Mutations in a nanobody facing the active-site motif of a TlpA family reductase

The most distinctive residue of this site was a tryptophan, set in a loop just before a CVPC motif, the kind of CXXC sequence that serves as the active site in thioredoxin-like proteins. It belonged to a TlpA disulfide reductase family protein from Pseudoteredinibacter, and the binder set against it was a nanobody (VHH). Every structure and every verdict on binding below was computed; nothing was measured.

Target sequence: MKTPTFAACVMSILLFSHSLWSSSLDLSHYRGQVVYLDFWASWCVPCKKSFPWMNQIHKKYADKGLNIIAVSVDDSSEAMNSFLDQHPAQFTVIHDQDKTLSSRYPLIGMPTSFLYDTEGKLVGSYPGYNPKTKEKIETQLNTLLIPKPQ

Starting nanobody: QVQLQESGGGLVQAGGSLRLSCAASGRTSNIYSMGWFRQAPGKEREFVATIFWSGGRTYYTDSVKGRFTISRDNAKNTVYLQMNSLKPDDTAVYYCAARQDIEDDDGGYTSDLYWGQGTQVTVSS

Here is the predicted structure of the unmutated complex.
């Protein structure tokens, strides 16, 4: 009688390609809301002023249909998170580390923001942050979100 | 106020190269960013490229990415746009633009854009 049973375990090594998951913003997901899209960075000195102000407009308008989405163009999550520790956000923050989203926008200042109405139509573009742009944004938000008496 | 003077425009064959310069003068100590815009006949002025003074970060519009390079010389307060592989669609008046910091105790603001006079770039087929 001659049968040693040899169980050969074949370990299949699965080679996984890592797909880089990317953050992408689909504005059609926000239909019915006014979207304030803000591009910022930890190296952006005016962003130190705009973040507390964005918290204020979030508090004022979020229950009236405003959605603030702040997109960091920082090279590292460490730099972004260090800024957020000093300047907390009460609104949505996205890290566009690979620049896929930000490369679709004309970033001619930092911060640069874009305002979309409830139908996803671009209604404002605001490069930079100063008292003049702040006033323009606040006026437009009031127009979009506060019904006028008849 | 900062004042901007462009130079280096001209006529060039398709596939050729051109280098634009923008010299900043007057009040230059607080330059935040400089960049280039262009305006073709009958079209709106469009963004081309920006360079930020903090960290020298650059941004480009998609149609020039890989062909155009923005750079700076801080000692001269001058920004350059190296334009390679030029196409007839690149024909436009190119405008230099700048922003300055308006600093206070807890950060700063940005100015409105300051504009140069523009320089013509013509790319013949």
């Amino acid at each position: 009688m001659k049968t040693p049973t040899f169980a050969a375990c074949v370990m299949s090594i699965l080679l996984f390609s890592h797909s880089l998951w990317s953050s992408s913003l689909d504005l059609s997901h926000y239909r019915g809301q006014v979207v304030y899209l803000d591009f910022w960075a930890s190296w952006c000195v005016p962003c130190k002023k705009s973040f507390p102000w964005m918290n204020q407009i979030h508090k004022k308008y979020a229950d009236k249909g405003l959605n603030i989405i702040a997109v960091s163009v920082d090279d590292s999550s460490e730099a972004m998170n260090s800024f957020l520790d000093q300047h907390p956000a009460q609104f949505t923050v996205i890290h566009d580390q690979d620049k896929t989203l930000s490369s679709r926008y004309p970033l001619i200042g930092m911060p640069t923001s874009f305002l979309y109405d409830t139908e996803g139509k671009l209604v404002g573009s605001y490069p930079g942050y100063n008292p003049k742009t702040k006033e323009k944004i606040e006026t437009q938000l009031n127009t979009l979100l506060i019904p006028k008496p008849q | 106020q900062v004042q901007l003077q462009e130079s280096g425009g001209g006529l060039v064959q398709a596939g050729g190269s051109l280098r634009l310069s923008c010299a900043a003068s007057g009040r230059t100590s607080n330059i935040y960013s400089m960049g280039w815009f262009r305006q073709a006949p009958g079209k709106e002025r469009e963004f081309v490229a920006t360079i930020f003074w903090s960290g020298g970060r650059t941004y480009y519009t998609d149609s020039v990415k890989g062909r155009f390079t923005i750079s700076r010389d801080n000692a001269k307060n001058t920004v350059y746009l190296q334009m390679n592989s030029l196409k007839p669609d690149d024909t436009a008046v190119y405008y230099c633009a700048a922003r300055q910091d308006i600093e206070d105790d807890d950060g700063g603001y940005t100015s409105d854009l300051y504009w140069g006079q523009g320089t013509q770039v013509t790319v013949s087929s």

Residues were numbered sequentially along each chain, not by an antibody scheme. The tryptophan is W43. Around it lay a largely nonpolar loop, P106 to P111, a second loop with Y129 and N130, and several charged residues: K49 and K132 on one side, D75, K99 and R104 on the other. Each mutant below was built on the incumbent, the best design so far, and was compared with it.

1. The first mutant carried N30G in CDR1, S54D in CDR2 and R99E in CDR3. N30 had no steady contact with the target, and S54 only grazed W43. The R99 side chain H-bonded to the backbone of I108 and P127 and packed against P127. The mutant was predicted to improve binding and became the incumbent. D54 now packed on W43 and H-bonded to it, while E99 packed on G109 and H-bonded to the backbone of M110 and G128. The larger side chain at 54 probably gave W43 more to touch, though the three mutations cannot be separated.

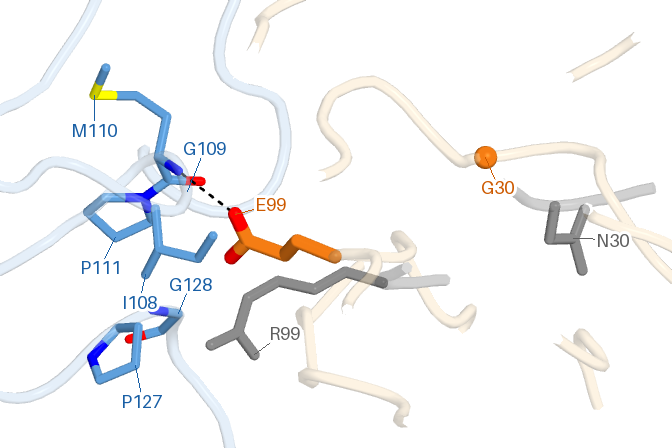
Close-up of R99E and N30G, with the old side chains in gray, the new ones in orange and target residues I108, G109, M110, P111, P127 and G128 in blue. The close-ups each come from a single predicted structure, whose polar contacts are dashed; only those that persist from model to model count as bonds in the text.

2. T50I and R57V in CDR2 were joined with T110S in CDR3. The T50 side chain H-bonded to the backbone of L107 and packed on I108; R57 made only marginal contact with W43, V73 and K99; T110 packed on N130. This mutant was expected to be a much weaker binder. The whole pose shifted: I50 had no steady contact, V57 just brushed W43, and S110 stayed on N130. Isoleucine cannot replace the H-bond of T50, a likely part of the loss, but the trial does not isolate it.

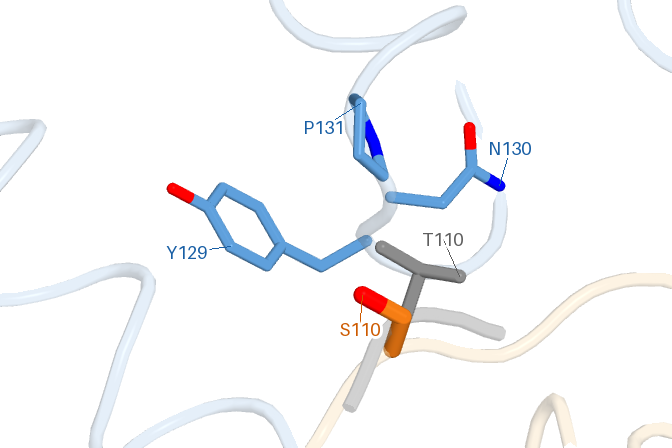
Close-up of T110S, with the old binder laid onto the new pose, near target residues Y129, N130 and P131.

3. Y32V in CDR1 was paired with S111L in CDR3. Y32 only skimmed W43 and P46. S111 did more: its side chain packed on P46 and H-bonded to the backbone of Y129, while its own backbone H-bonded to the backbone of Y129 and to N130. The pair was far inferior by the score, and no pose was reliable enough to yield new contacts. Leucine is bulkier than serine and cannot H-bond through its side chain, which may have unsettled this spot; the share due to Y32V is unknown.

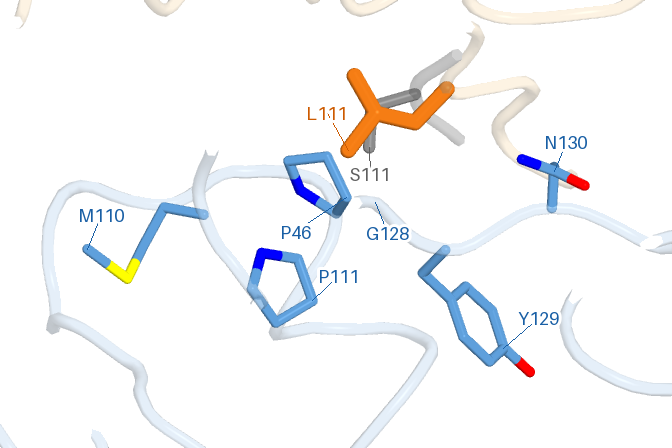
Close-up of S111L, laid onto the earlier design's pose, near target residues P46, M110, P111, G128, Y129 and N130.

4. A single mutation, G35D, was made at the end of CDR1, where G35 lay lightly against I108. It was expected to hurt binding badly. No dependable pose came out, so its contacts cannot be described. A plausible reason is that a charged side chain was forced in where there had been none, next to a nonpolar target residue.

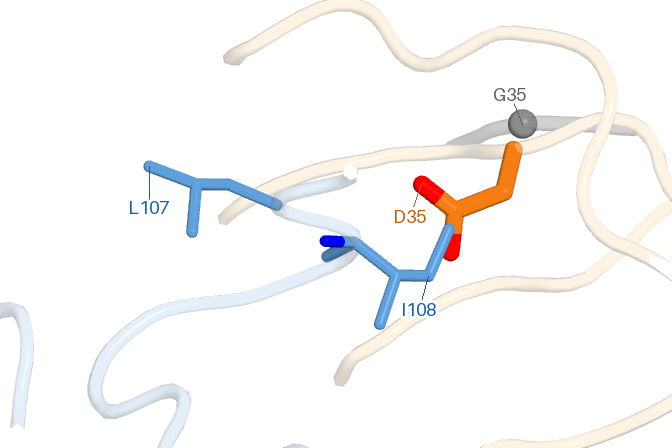
Close-up of G35D, laid onto the earlier design's pose, near target residues L107 and I108.

5. Three side chains were trimmed together: F52L in CDR2, and S111A and L113A in CDR3. F52 packed on W43, L107, I108, G109 and M110. S111 held P46, Y129 and N130 as before, and L113 packed on I108 and P127. The mutant was predicted to impair binding severely, again without a trustworthy pose. Less nonpolar surface at 52 and 113 and a lost hydroxyl at 111 all point the same way, but none can be blamed alone.

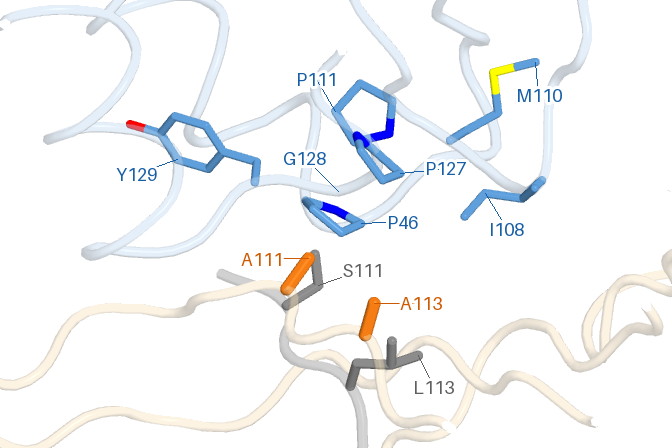
Close-up of S111A and L113A, near target residues P46, I108, M110, P111, P127, G128 and Y129.

6. S111L was then made by itself. In the incumbent, S111 still packed on P46, with its side chain and backbone both H-bonded at Y129 and its backbone also at N130. The mutant was expected to be a far weaker binder, and its predicted pose was too uncertain to read. Here the mutation stood alone, so it was enough to cause a large predicted loss. The likely reason is a bulky, nonpolar side chain in place of a small, polar one.

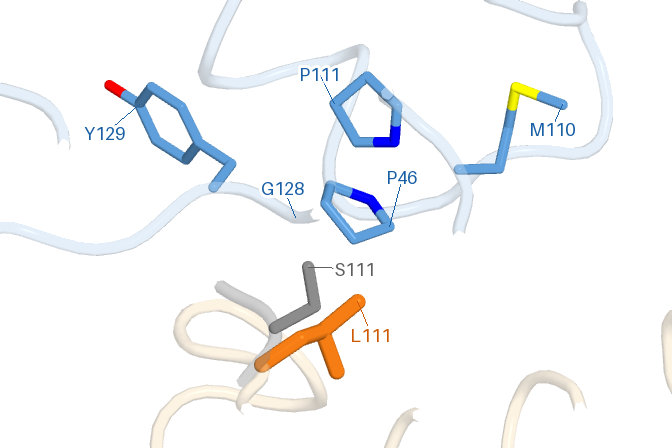
Close-up of S111L, near target residues P46, M110, P111, G128 and Y129.

7. I102V shortened a CDR3 side chain that had no steady contact with the target. It was superior by the score and was carried forward. V102 touched nothing either, and three contacts elsewhere disappeared: the H-bond of D54 to W43, that of E99 to the backbone of G128, and the packing of D101 on P46. The contacts do not explain the gain.

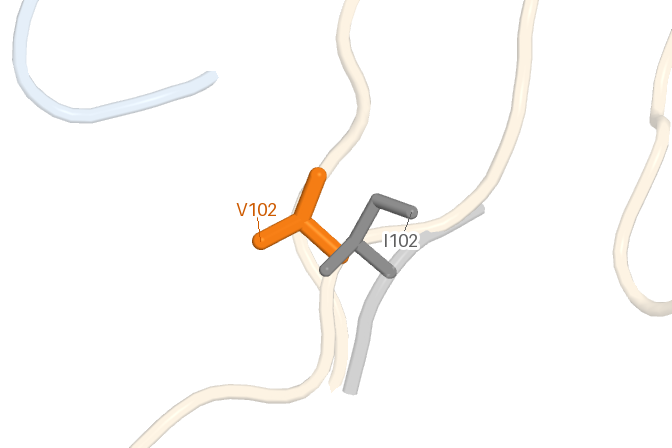
Close-up of I102V, where no target residue is close enough to be drawn.

8. S33L in CDR1 was combined with E99L and T110N in CDR3. The S33 side chain H-bonded to the backbone of I108. E99 packed on G109 and M110 and H-bonded to the backbone of M110, and T110 packed on Y129 and N130. The mutant was predicted to impair binding heavily, and no reliable pose was obtained. Two leucines took the place of side chains that had H-bonded to the target, a probable cost, though T110N may have contributed.

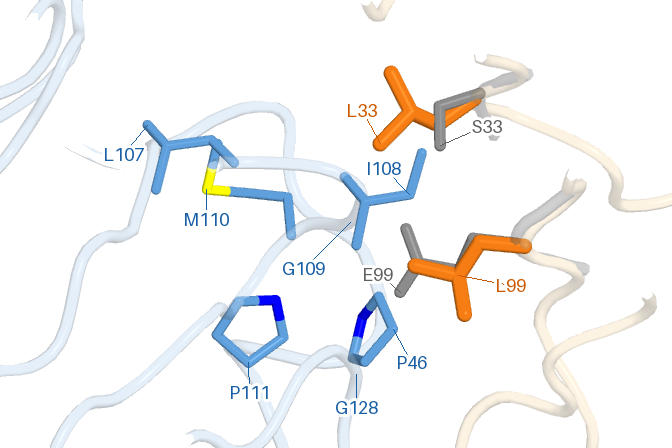
Close-up of E99L and S33L, laid onto the earlier design's pose, near target residues P46, L107, I108, G109, M110, P111 and G128.

9. D54F in CDR2 was joined with Y109L in CDR3. D54 packed on W43, and Y109 packed on V45. This mutant was expected to help and replaced the incumbent. F54 stayed on W43 and L109 on V45, while D112 gained a salt bridge with K132. An aromatic ring facing W43 and a nonpolar side chain facing V45 both suit their surroundings; which of them mattered more is not known.

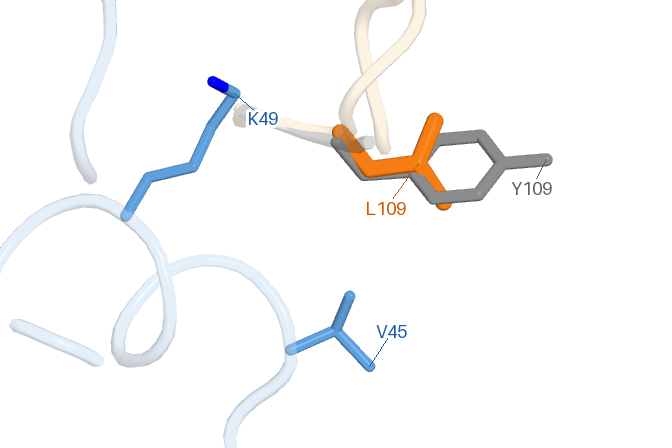
Close-up of Y109L, near target residues V45 and K49.

10. R57N in CDR2 came with L113T in CDR3. R57 formed a salt bridge with D75, and L113 packed on I108 and P127. The mutant was inferior by the score, by a wide margin. N57 packed on K99 instead and left D75 without its partner, while T113 only grazed I108 and P127. Y32 also moved from V45 and P46 to G109 and M110. Losing the contact with D75 and thinning the nonpolar cover are both likely causes, not separable here.

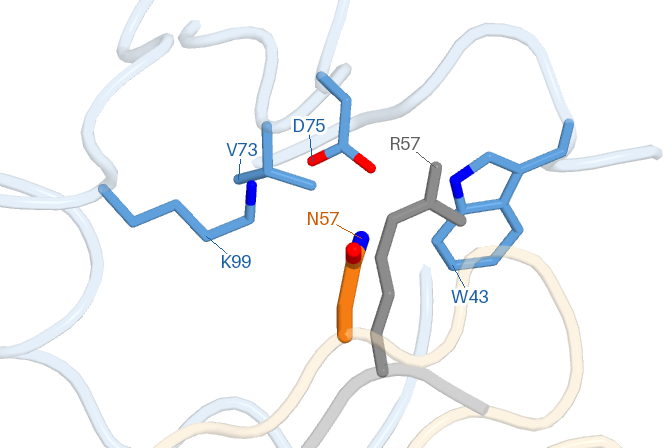
Close-up of R57N, near target residues W43, V73, D75 and K99.

11. Three neighbours in CDR3 changed at once: G108P, L109I and T110L. G108 came just within reach of K49, L109 packed on V45, and T110 packed on K49 and N130. The result was expected to be a much weaker binder. I109 kept V45 and added K49, and L110 packed on Y129 and P131, but P108 touched nothing and the salt bridges of D104 and D106 with K49 were both lost. Losing two charge pairs probably outweighed the added packing.

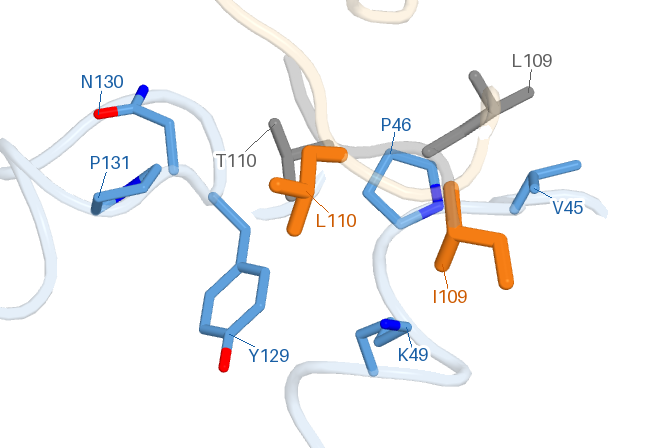
Close-up of T110L and L109I, near target residues V45, P46, K49, Y129, N130 and P131.

12. F54H and R57Y in CDR2 were tested with D106E in CDR3. F54 packed on W43, R57 held its salt bridge with D75, and D106 held one with K49. The mutant was predicted to improve binding, and all three mutations were kept. H54 still packed on W43, and E106 preserved the bridge to K49. Y57 packed on W43, D75 and K99 and H-bonded to D75. Tyrosine may suit this spot because it is aromatic for W43 yet polar enough for D75, although the trial does not isolate it.

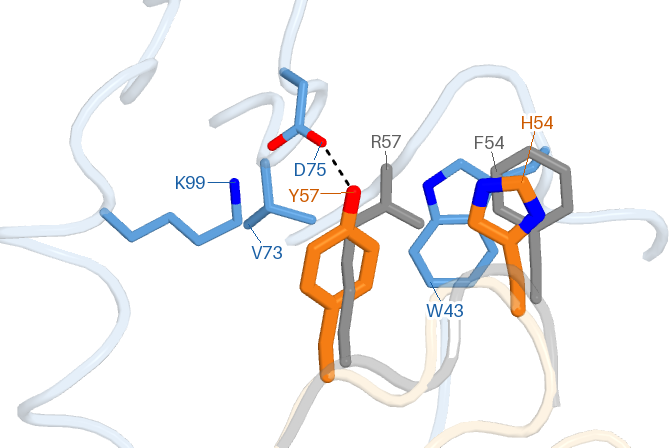
Close-up of R57Y and F54H, near target residues W43, V73, D75 and K99.

13. Y32R, D104T and S111L were combined. Y32 packed on V45 and P46, D104 formed a salt bridge with K49, and S111 held Y129 and N130 through its H-bonds. The mutant was expected to hurt binding strongly. R32 kept only P46, T104 touched nothing, and L111 barely reached N130. E106 lost its bridge to K49 as well. Threonine has no charge to offer K49, but S111L had already proved costly alone, so the other two mutations remain unjudged.

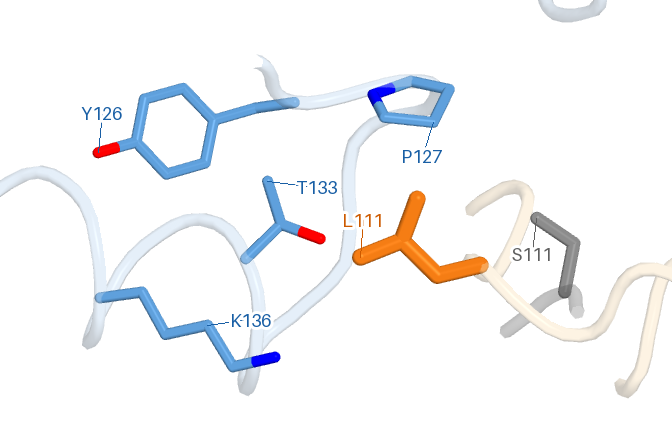
Close-up of S111L, with the old binder laid onto the new pose, near target residues Y126, P127, T133 and K136.

14. S33T in CDR1 was paired with S111N in CDR3. The S33 side chain H-bonded to the backbone of I108, and S111 H-bonded at Y129 and N130. By the score the mutant was far inferior. Yet T33 kept its H-bond and also packed on G109, and N111 kept all of its H-bonds, added one to the backbone of M110, and packed on P46 and G128. Packing was lost elsewhere, by Y32 on V45, Y57 on W43 and A97 on I108. The local contacts do not account for so large a drop; crowding by the larger side chains is only a possibility.

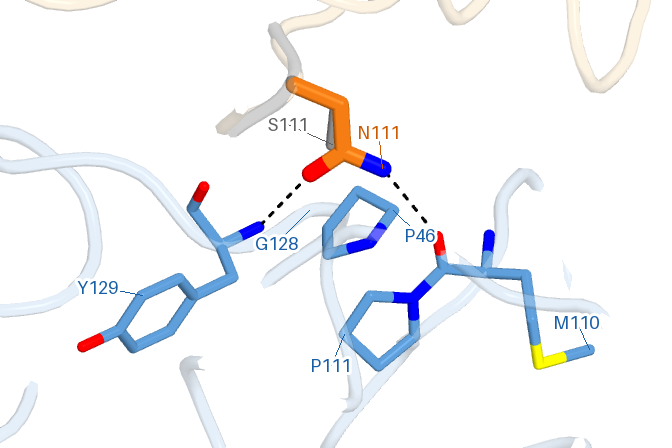
Close-up of S111N, near target residues P46, M110, P111, G128 and Y129.

15. D104Q and S111I were both placed in CDR3. D104 was bridged to K49, and S111 had its H-bonds to Y129 and N130. The pair was predicted to impair binding greatly. Q104 had no steady contact. I111 packed on P46 and kept its backbone H-bonds, but the side-chain H-bond to Y129 was gone. The salt bridges of E106 with K49 and D112 with K132 were lost too. Glutamine is neutral, so it could not pair with K49 as an acid does, a likely part of the loss.

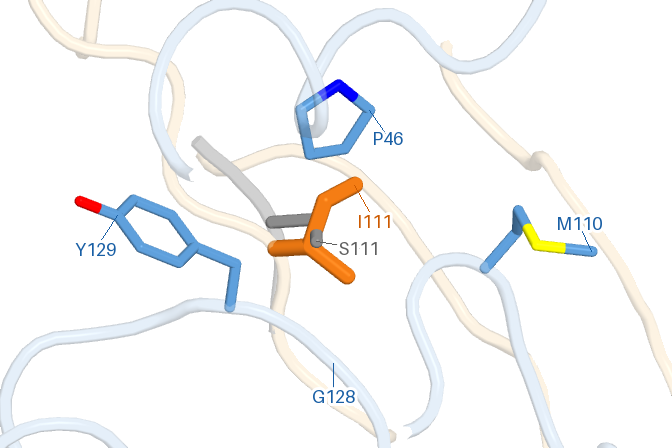
Close-up of S111I, near target residues P46, M110, G128 and Y129.

16. F52I in CDR2 was joined with G108Y and L113I in CDR3. F52 packed on W43, L107, G109 and M110, G108 made slight contact with K49, and L113 packed on I108 and P127. This mutant was expected to be a much weaker binder. I52 kept only W43 and G109, and I113 only P127, while Y108 gained packing on K49. The smaller, non-aromatic side chain at 52 probably covered the loop less well, but the mutations came together.

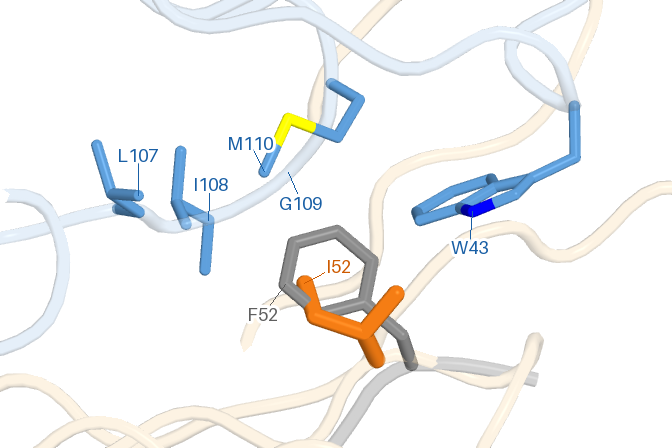
Close-up of F52I, near target residues W43, L107, I108, G109 and M110.

17. H54G in CDR2 accompanied L109P and T110P in CDR3. H54 packed on W43, L109 on V45 and T110 on N130. The mutant was expected to hurt binding badly. G54 scarcely met W43, and neither proline had a steady contact. D104 lost its bridge to K49, and S111 its side-chain H-bond to Y129. Glycine has no side chain to cover W43, and two adjacent prolines probably changed the shape of CDR3; the two effects cannot be told apart.

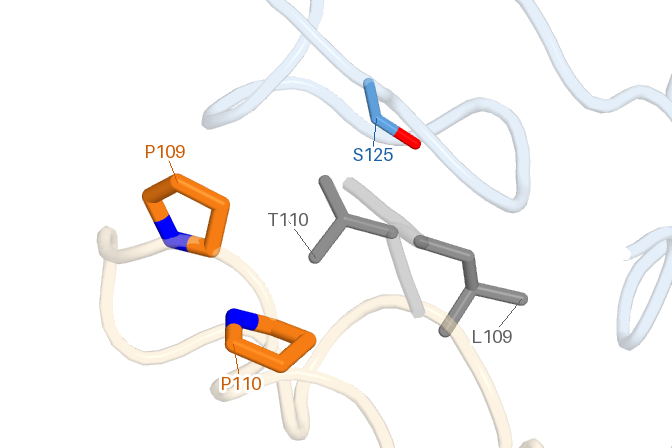
Close-up of T110P and L109P, with the old binder laid onto the new pose, near target residue S125.

18. T50I was made alone in CDR2. The T50 side chain H-bonded to the backbone of L107 and packed on L107 and I108. The mutant was far inferior by the score. I50 kept the packing but not the H-bond, and S33 lost its H-bond to I108, A97 its packing on I108, and D112 its bridge to K132. Because nonpolar contact survived at position 50, the missing polar group is the likelier cause.

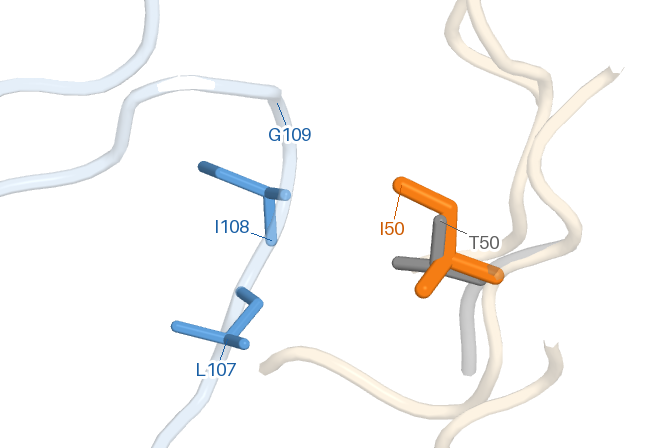
Close-up of T50I, near target residues L107, I108 and G109.

The best design was therefore the twelfth mutant, predicted to be a far stronger binder than the starting nanobody. It carried N30G + S54H + R57Y + R99E + I102V + D106E + Y109L.

Final nanobody: QVQLQESGGGLVQAGGSLRLSCAASGRTSGIYSMGWFRQAPGKEREFVATIFWHGGYTYYTDSVKGRFTISRDNAKNTVYLQMNSLKPDDTAVYYCAAEQDVEDDEGGLTSDLYWGQGTQVTVSS

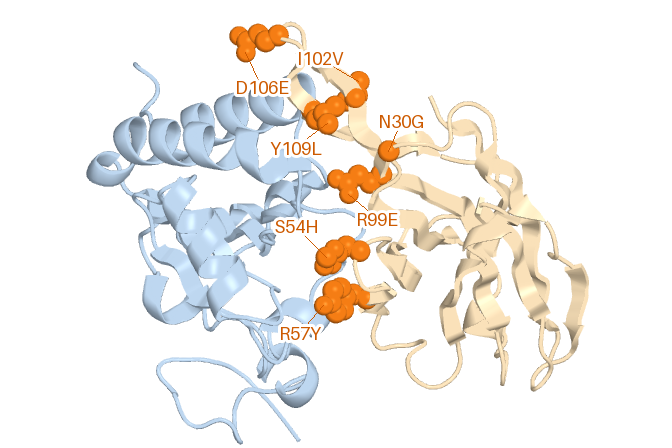
The whole final complex, with the target in pale blue, the binder in pale orange and the side chains that differ from the start shown as orange spheres.

What the predictions favor against this target is a nonpolar and aromatic centre, a few exact polar contacts, and acids at the lysines. W43 wants a side chain of some size at 54 and an aromatic one at 57, where tyrosine also held D75; valine and asparagine at 57 appeared only in losing combinations. F52 and L113 cover the loop around I108, and every replacement tried there lost, though always in company.

The clearest warnings come from single mutations. Position 50 should keep threonine, whose side chain H-bonds to L107. Position 35 should stay glycine, at least rather than aspartate. Position 111 should stay serine: leucine failed alone, and alanine, asparagine and isoleucine failed in combinations.

K49 is best met by acids at 104 and 106, and K132 by D112, although neutral residues at 104 were tried only beside changes at S111. E99 suits the backbone near M110, and leucine at 109 suits V45. Prolines at 108 to 110 are best avoided, with the caution that they were never tested singly. I102V was favored for reasons the contacts do not show.